The target is a DUF2314 domain-containing protein from Sphingobacterium.

Target sequence: MILQSKNRTMSNSFALLLVCSLFLYSCQNGIKEKIKNDDIIEFQKDDEVMNHAMDEANKTFKNFDIAFQQPQEGYESFAIKVKFDTEDGGGEHIWIGDLTSDGKSYSGTVNNEPQLTKAVKFGDRVTIDPKTISDWMYLDKGVLLGGYTIRVMKNNLSDDERKAFDQEVGFIIED

Starting minibinder sequence: MTKMEKKIEKLKKKLINIVFGGLTIESIELEIGEEEATLTLTAKDKDGEEKEFEFTADPDNVAVLFFRAKMQLQNFQPSKN

Structure prediction before any mutation:
Amino acid sequence: MILQSKNRTMSNSFALLLVCSLFLYSCQNGIKEKIKNDDIIEFQKDDEVMNHAMDEANKTFKNFDIAFQQPQEGYESFAIKVKFDTEDGGGEHIWIGDLTSDGKSYSGTVNNEPQLTKAVKFGDRVTIDPKTISDWMYLDKGVLLGGYTIRVMKNNLSDDERKAFDQEVGFIIED
Amino acid sequence: MTKMEKKIEKLKKKLINIVFGGLTIESIELEIGEEEATLTLTAKDKDGEEKEFEFTADPDNVAVLFFRAKMQLQNFQPSKN
């Protein structure tokens, strides 16, 4: 079956509306910016806040276990964040979803495209080694439980980034 | 400076302040096209090897590019010294 997309050339009426949008956008934002390679960009080396978040996630993992084994109405989107080794000896942390449990361990699907690790590919099913867990989450009626590393990231966002984040993720993060 | 330029500058400053666990950002390029906005980020690890990341979004919502970049980079853990 061939699915013909609607990516055809715009009609005259559509083209006019689109051009007006793009014209206003171009007048406002024809911006191309580059920070030169010789600019010094210093990142905070200190990962203490993130390490603390991962520690809290591991200390509280029993709450994930209870929720997964005794699901209540409104529980959804269970996921576990897992560290995969990278070739340089570091790691890449990736969320694993579509979880199942055999009573001893969790298994799930790699839900994000790996960028550095070669240990997994998007869509792979993996059995999770508890020693590699760095975070966990589930939603209770749209409200985030766990997600300690997500909360650290959100705290580092500007106001505009927070708005975009909240609109995109579709769940609520309470203090 | 336009409102959009101020917004982009705030987003770039916030991105630079993220803890990346050993990655050093070498360049950040934002291109806003007619149908797509693209953020390209080049970084080096502690061994000097270059990594490149590309993010795309609708042209009228560039904040998505910066928060997605922050989320992705926050997931990297460097090797030990």
């Amino acid at each position: 079956m061939i699915l013909q997309s609607k990516n055809r050339t715009m009609s005259n009426s559509f083209a006019l509306l689109l051009v007006c949008s793009l014209f206003l956008y171009s007048c406002q934002n024809g911006i191309k910016e580059k920070i030169k390679n010789d600019d010094i960009i210093e990142f905070q080396k200190d990962d203490e806040v993130m390490n603390h978040a991962m520690d809290e996630a591991n200390k509280t993992f029993k709450n994930f276990d209870i929720a997964f084994q005794q699901p209540q109405e409104g529980y959804e989107s269970f996921a576990i964040k897992v560290k995969f080794d990278t070739e340089d000896g570091g790691g890449e942390h990736i969320w694993i979803g579509d979880l199942t449990s055999d009573g001893k361990s969790y298994s799930g699907t790699v839900n994000n495209e790996p960028q550095l690790t070669k240990a997994v590919k998007f869509g792979d099913r993996v059995t999770i080694d508890p020693k590699t867990i760095s975070d966990w989450m589930y939603l209770d009626k749209g409200v985030l439980l766990g997600g300690y590393t997500i909360r650290v990231m959100k705290n580092n966002l500007s106001d505009d980034e927070r708005k975009a984040f909240d609109q995109e993720v579709g769940f609520i993060i309470e203090d | 400076m336009t409102k959009m330029e101020k917004k982009i500058e705030k987003l770039k400053k916030k991105l630079i302040n993220i803890v990346f666990g050993g990655l050093t950002i070498e360049s950040i390029e934002l291109e806003i096209g007619e149908e797509e906005a693209t953020l390209t980020l080049t970084a080096k690890d502690k061994d000097g090897e270059e990594k490149e990341f590309e993010f795309t979004a609708d042209p009228d919502n560039v904040a998505v590019l910066f928060f997605r970049a922050k989320m992705q980079l926050q997931n990297f853990q460097p090797s030990k010294n």

The structures and binding effects described here, however plausible, are computed and have not been measured.

The first variant is E5K+E29K+F76S. In the starting binder, which serves as the template, Glu5 has no lasting contact, Glu29 grazes the target's Lys32, Glu33 and Lys34, and Phe76 rests against its Glu92, Gln115 and Leu116. The predicted effect is strongly negative, with no reliable binding pose. Losing the aromatic ring is a plausible cause, although two charge reversals accompany it.

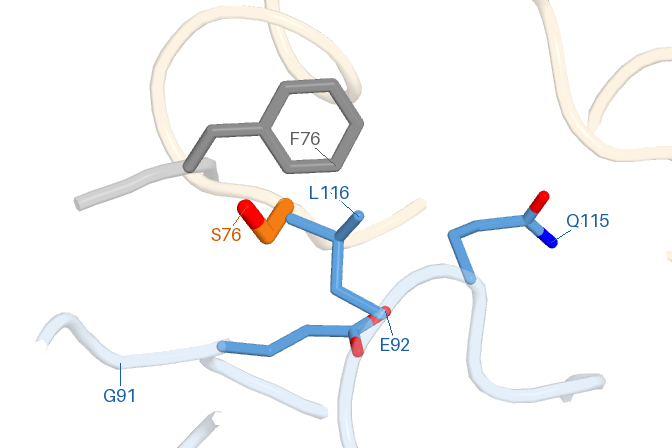
F76S beside target Glu92, Gln115 and Leu116, with the old side chain in gray, the new one in orange and target residues in blue. Throughout, dashed lines are the polar contacts of just the one model drawn; the description keeps to bonds found in a majority of the models.

In N17F+K51H+F53R, Asn17 starts without a steady partner, while Lys51 leans on the target's Leu116 and Phe53 brushes Gln115 and Leu116. The predicted effect is neutral, so the template stays. In a shifted pose, Phe17 meets target Ile40 and forms a backbone hydrogen bond with Ile41, and Arg53 bonds to the Gln115 backbone. His51 only skims Leu116, so gains and losses may cancel.

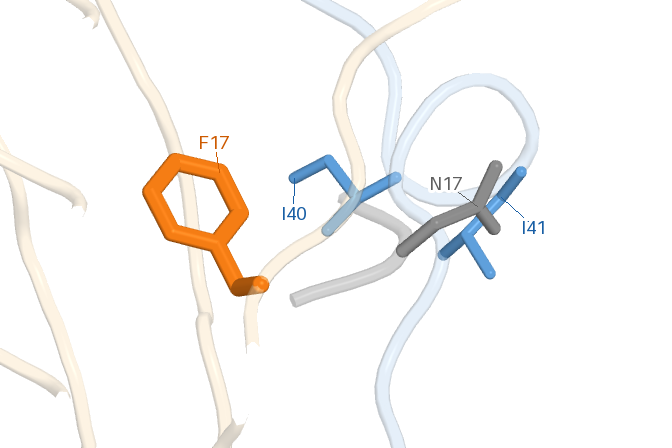
N17F with target Ile40 and Ile41.

D60H replaces a binder loop aspartate that makes no consistent contact with the target. Its predicted effect is strongly negative, and no dependable pose emerges. The contacts do not explain this; Asp60 may instead support the binder's own fold just before helix 2.

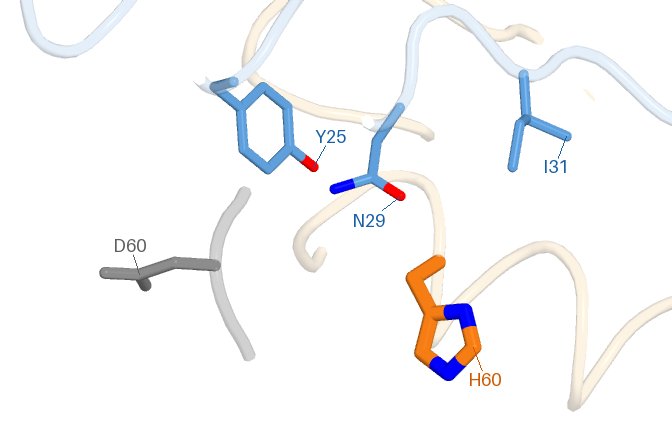
D60H with target Tyr25, Asn29 and Ile31.

F20Y+P59G alters two binder loops, where Phe20 lies against the target's Phe43 and Pro59 has no regular partner. The predicted effect is positive, and this variant becomes the template. Tyr20 only grazes Phe43 and Gly59 makes no steady contact, but the pose moves and binder Lys70 reaches target Leu157. The benefit may come from this repositioning and cannot be assigned to either substitution.

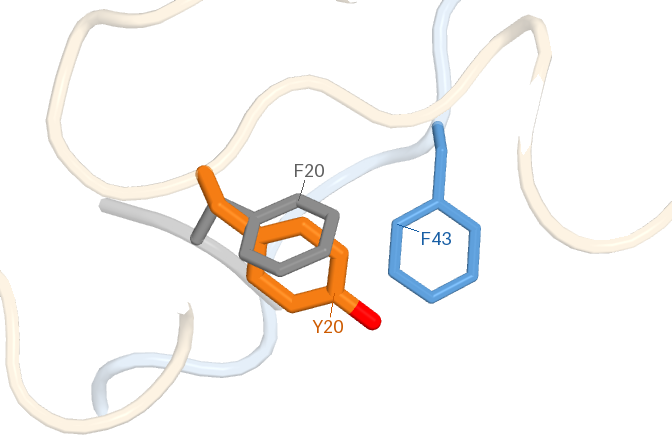
F20Y with target Phe43.

F67K changes a residue in binder helix 2 whose ring sits among the target's Leu157, Glu161, Ala164, Phe165 and Glu168. On its own it has a strongly negative predicted effect, leaving no credible pose. The glutamates might seem to invite a lysine, but the site probably needs a broad nonpolar group to cover the leucine, alanine and phenylalanine.

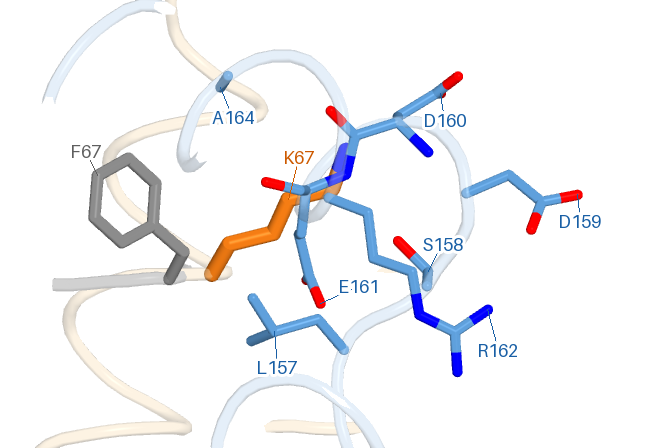
F67K with target Leu157, Glu161, Ala164 and their neighbors.

Next comes E26M+F66M+Q74K. Binder Glu26 has a glancing contact with target Asn37, Phe66 lies against Glu161, and Gln74 against Met153. The predicted effect is strongly negative, and the binder cannot be placed with confidence. A charge beside the nonpolar Met153 could be costly, as could losing the Phe66 ring, but the substitutions are not separated.

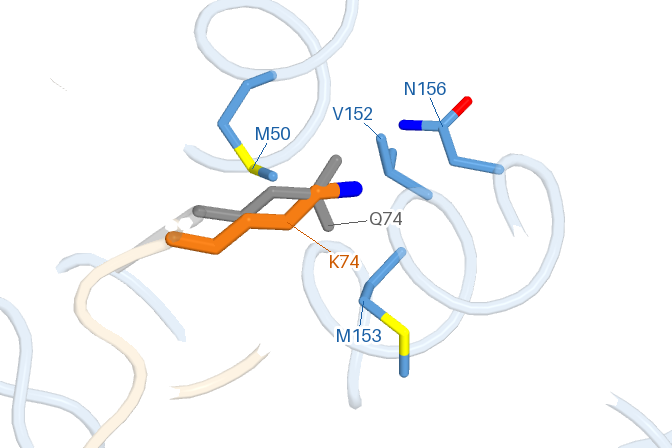
Q74K with target Met50, Val152, Met153 and Asn156.

N17G+V19L+F76E+S79K touches two regions. Binder Asn17 and Val19 lightly contact the target around Phe43, Phe76 covers Glu92, Gln115 and Leu116, and Ser79 hydrogen-bonds to the Asp88 backbone beside Gly89. Here the predicted effect is strongly negative, without a trustworthy pose. Among several possible causes, Glu76 would exchange a ring for a negative charge next to target Glu92.

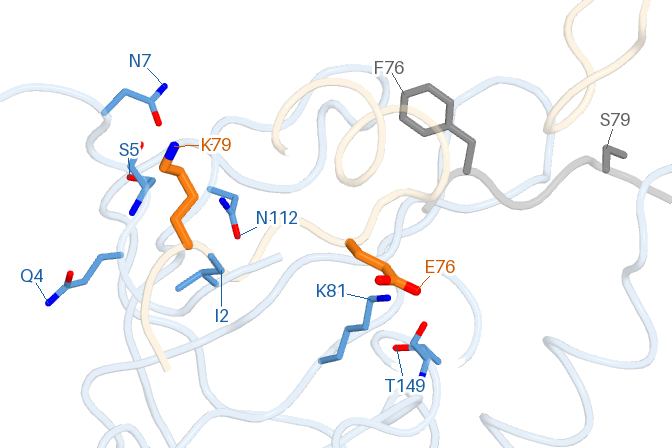
F76E and S79K with target residues including Lys81, Asn112 and Thr149.

I18F+V19K+Q77T+S79P works on the same two regions. Binder Ile18 and Val19 skim target Phe43. Gln77 contacts Lys83 and hydrogen-bonds to Gly91 and His93, while Ser79 bonds to the Asp88 backbone. The predicted effect is positive, and all four substitutions enter the template.

Phe18 now rests on the target's Asn156 and Lys19 on its Glu42. Thr77 keeps both hydrogen bonds, including the backbone pairing with Gly91, and Pro79 lies across Asp88, Gly89 and Gly90. As the pose adjusts, binder Gln74 also bonds to Asn156. Threonine favors an extended backbone and proline can fit closely against glycines, which may suit this strand edge, though no substitution is tested alone.

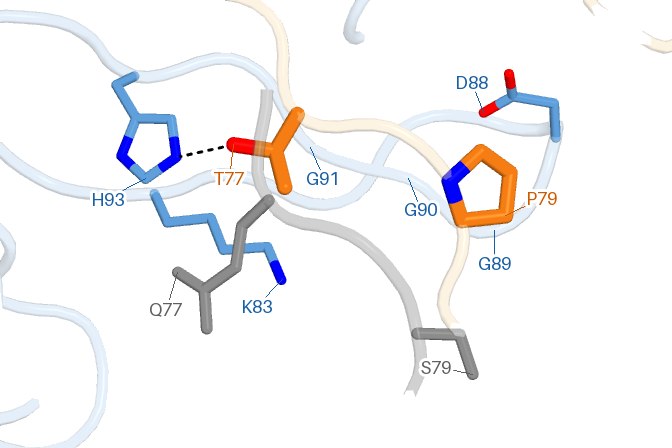
Q77T and S79P with target Lys83, Asp88 to Gly91, and His93.

V64H+L65R+F67N lies wholly in binder helix 2. Val64 brushes target Ala164 and Glu168, Leu65 has no stable contact, and Phe67 occupies its site by Leu157 and Phe165. The predicted effect is strongly negative, with no convincing pose. A small, polar asparagine probably cannot stand in for the ring, and the other substitutions may also disturb the helix.

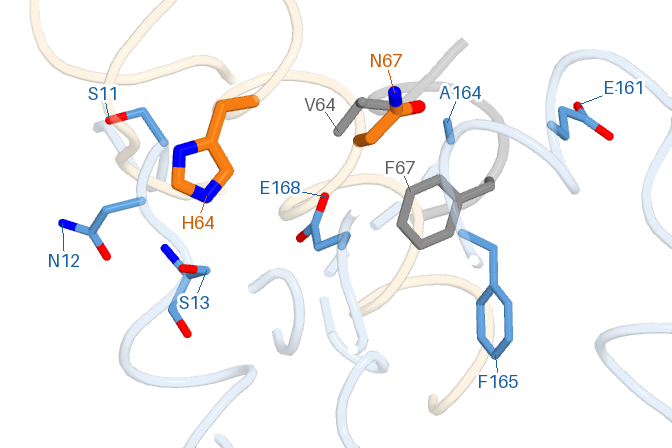
F67N and V64H with target residues including Glu161, Ala164, Phe165 and Glu168.

F67K is then made on the updated template, where Phe67 has the same target partners as before. Again the predicted effect is strongly negative and no reliable pose is found. The new contacts elsewhere apparently cannot make up for this ring.

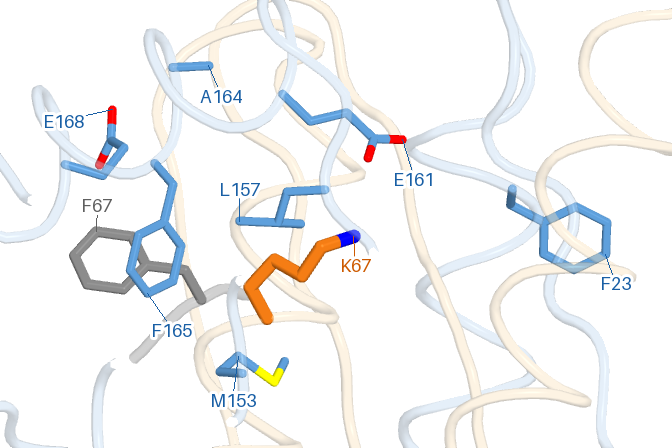
F67K with target Met153, Leu157, Glu161, Phe165 and nearby residues.

N61T+F67V changes binder Asn61, which just reaches target Gln167, along with Phe67 in its site between Leu157 and Glu168. The predicted effect is negative, although a pose survives. Thr61 has no steady partner, and Val67 retains Glu161, Ala164 and Phe165 but misses Leu157 and Glu168. Binder Phe66 and Lys70 also lose their packing against Glu161. Valine seems to have suitable chemistry but too little reach.

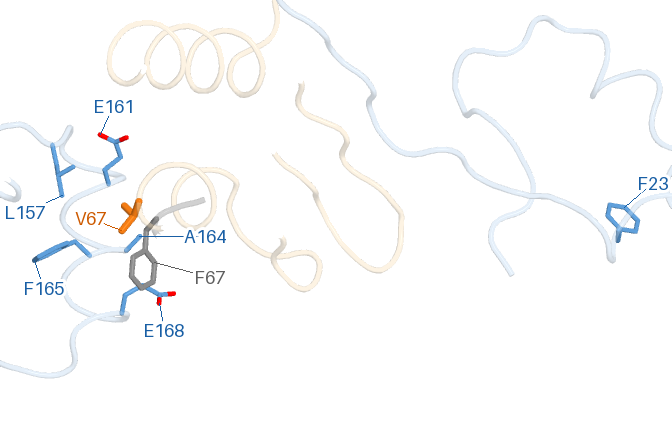
F67V with target Leu157, Glu161, Ala164, Phe165 and Glu168.

F53E+D58T falls in binder strand 3, where Phe53 now lies against target Gln115 and Leu116 and Asp58 has no lasting contact. The pair has a strongly negative predicted effect and yields no dependable pose. Arginine was tolerated at position 53 in an earlier combination, so the ring does not look essential. The trouble may be the negative charge or the change at 58.

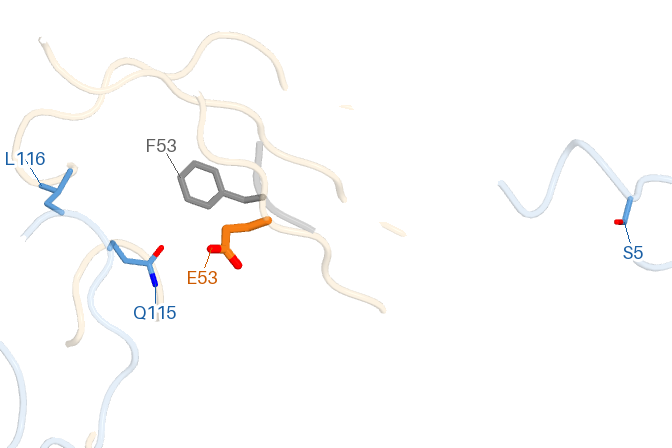
F53E with target Ser5, Gln115 and Leu116.

In K7Y+L15I+E54N+F76T, binder Lys7 starts against target Asp160 and Phe76 against Glu92, Gln115 and Leu116; Leu15 and Glu54 have no regular partners. The predicted effect is strongly negative, with no confident placement. Serine, glutamate and threonine at 76 have now each accompanied a lost pose, which suggests the ring matters, though always amid other substitutions.

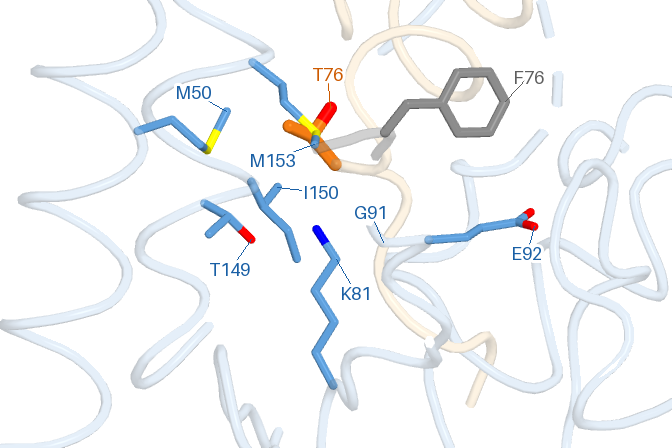
F76T with target residues including Lys81, Gly91 and Glu92.

E9H+F18Y+N61M+A69F involves binder Phe18, which sits on target Asn156, and Asn61, which grazes Gln167. Neither Glu9 nor Ala69 makes steady contact. For this variant the predicted effect is strongly negative, and no credible pose remains. The contacts offer little explanation, though the added hydroxyl at 18 or the bulk at 69 might cause crowding.

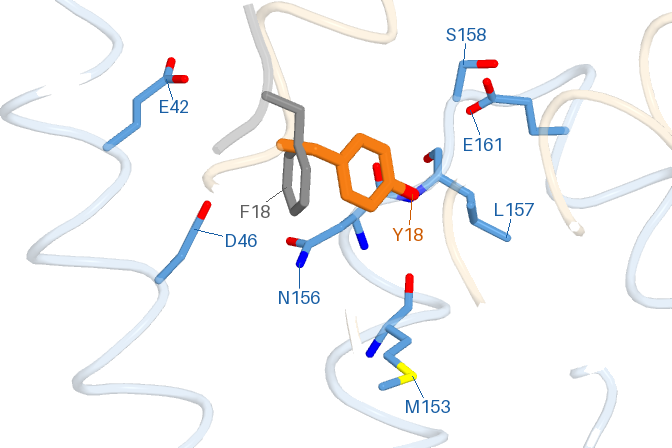
F18Y with target residues including Met153, Asn156 and Leu157.

L11M+A69L changes binder Leu11, which rests on target Glu161, and Ala69, which has no consistent partner. The predicted effect is negative. Neither new side chain holds a contact, and the pose shifts, bringing binder Gly22 and Lys46 to target Asp88 and Leu23 to Leu116. These gains may fail to repay the lost packing at Glu161, or Leu69 may alter the binder's own packing.

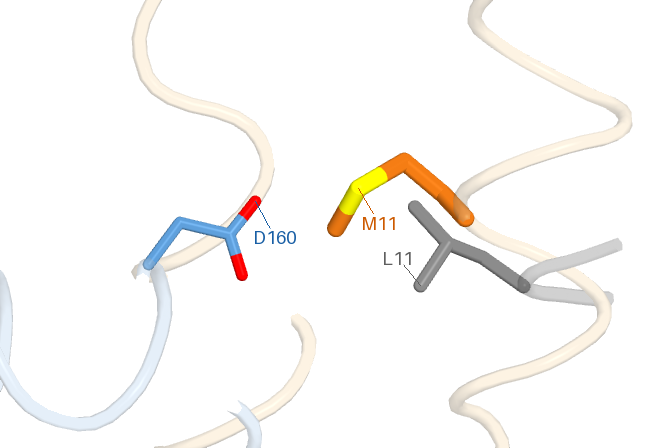
L11M with target Asp160.

K14R+E26V+D45N replaces three charged binder residues. Lys14 skims target Ser158, Glu26 has no steady contact in this template, and Asp45 sits near the like-charged Asp88. The predicted effect is positive, making this the new template.

Arg14 hydrogen-bonds to the target's Asn156 backbone and lies against Ser158. Val26 brushes Ile31 and Ile35, Asn45 lightly touches Asp88, and binder Phe18 gains contact with Phe43. The added bond and the removal of charge repulsion could both help. Relief at Asp88 may not suffice alone, since N61T+F67V and L11M+A69L also lost that close approach.

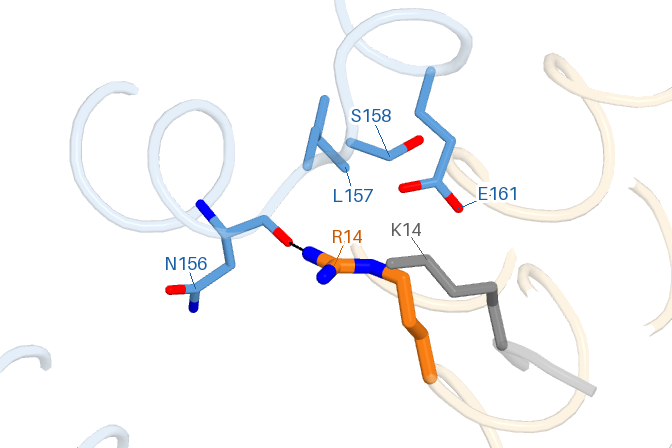
K14R with target Asn156, Leu157, Ser158 and Glu161.

I16L changes a residue in binder helix 1 that has no steady contact in the current pose. Its predicted effect is positive, and it is carried forward. Leu16 settles against target Ile35. With the accompanying shift, binder Arg14 forms a salt bridge to Glu161, Tyr20 meets Asp47 and Leu23 meets Leu116, while Phe18, Phe53 and Asn75 each give up some packing. Leucine branches farther from the backbone and suits helices better than isoleucine, which may improve the fit.

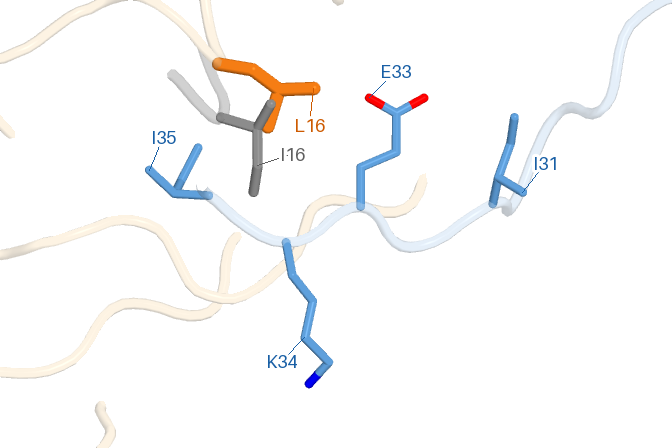
I16L with target Ile31, Glu33, Lys34 and Ile35.

In I32L+F67Y+K70E, binder Ile32 starts by grazing target Asn29, and Phe67 fills its usual site. Lys70 hydrogen-bonds to the Asn156 backbone and forms a salt bridge with Glu161. The predicted effect is strongly negative. Leu32 still grazes Asn29, and Tyr67 keeps Leu157, Ala164 and Phe165 but loses both glutamates. Glu70 holds no contact, and binder Lys7 and Arg14 lose interactions too. Repulsion between Glu70 and target Glu161 is a likely contributor, but the tyrosine's share is unresolved.

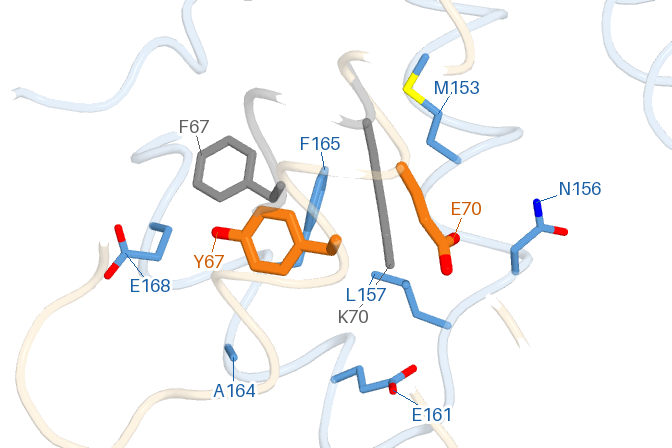
F67Y and K70E with target Asn156, Leu157, Glu161, Phe165 and their neighbors.

The best design is therefore the template that includes I16L, carrying K14R+I16L+I18F+V19K+F20Y+E26V+D45N+P59G+Q77T+S79P. Its predicted binding is far better than the starting binder's, and its interface is modelled with confidence.

Final sequence: MTKMEKKIEKLKKRLLNFKYGGLTIVSIELEIGEEEATLTLTAKNKDGEEKEFEFTADGDNVAVLFFRAKMQLQNFTPPKN

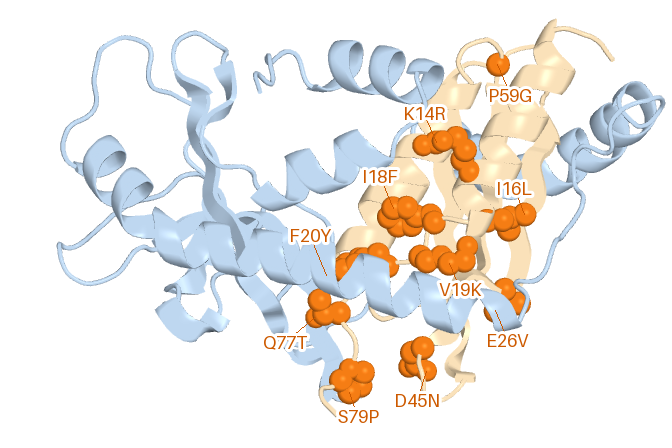
The whole final complex, with the target in pale blue, the binder in pale orange and side chains that differ from the start as orange spheres.

The predictions favor a binder whose helix 2 covers the target's nonpolar patch. The clearest requirement is a large hydrophobic side chain at binder position 67, with phenylalanine the best of those tried, against target Leu157, Ala164 and Phe165. Binder Met71 and Gln74 extend that contact over Met153 and Met50. Around it, positive side chains suit the acidic rim: binder Arg14 and Lys70 each engage target Glu161 and the Asn156 backbone, while Arg68 pairs with Glu168.

At the target's strand edge, the predictions favor backbone hydrogen bonds from binder Asn75 and Thr77 to His93 and Gly91, a ring at 76 against Glu92, Gln115 and Leu116, and proline at 79 over the glycines. Leucine at binder position 16 suits target Ile35, and a neutral residue at 45 appears to suit Asp88.

The predictions disfavor small or charged residues at 67 and, on the evidence of combined substitutions, polar replacements for Phe76 and acidic residues at 53 or 70. Binder Asp60 is also best retained, since replacing it with histidine loses the modelled pose even though it has no steady contact with the target.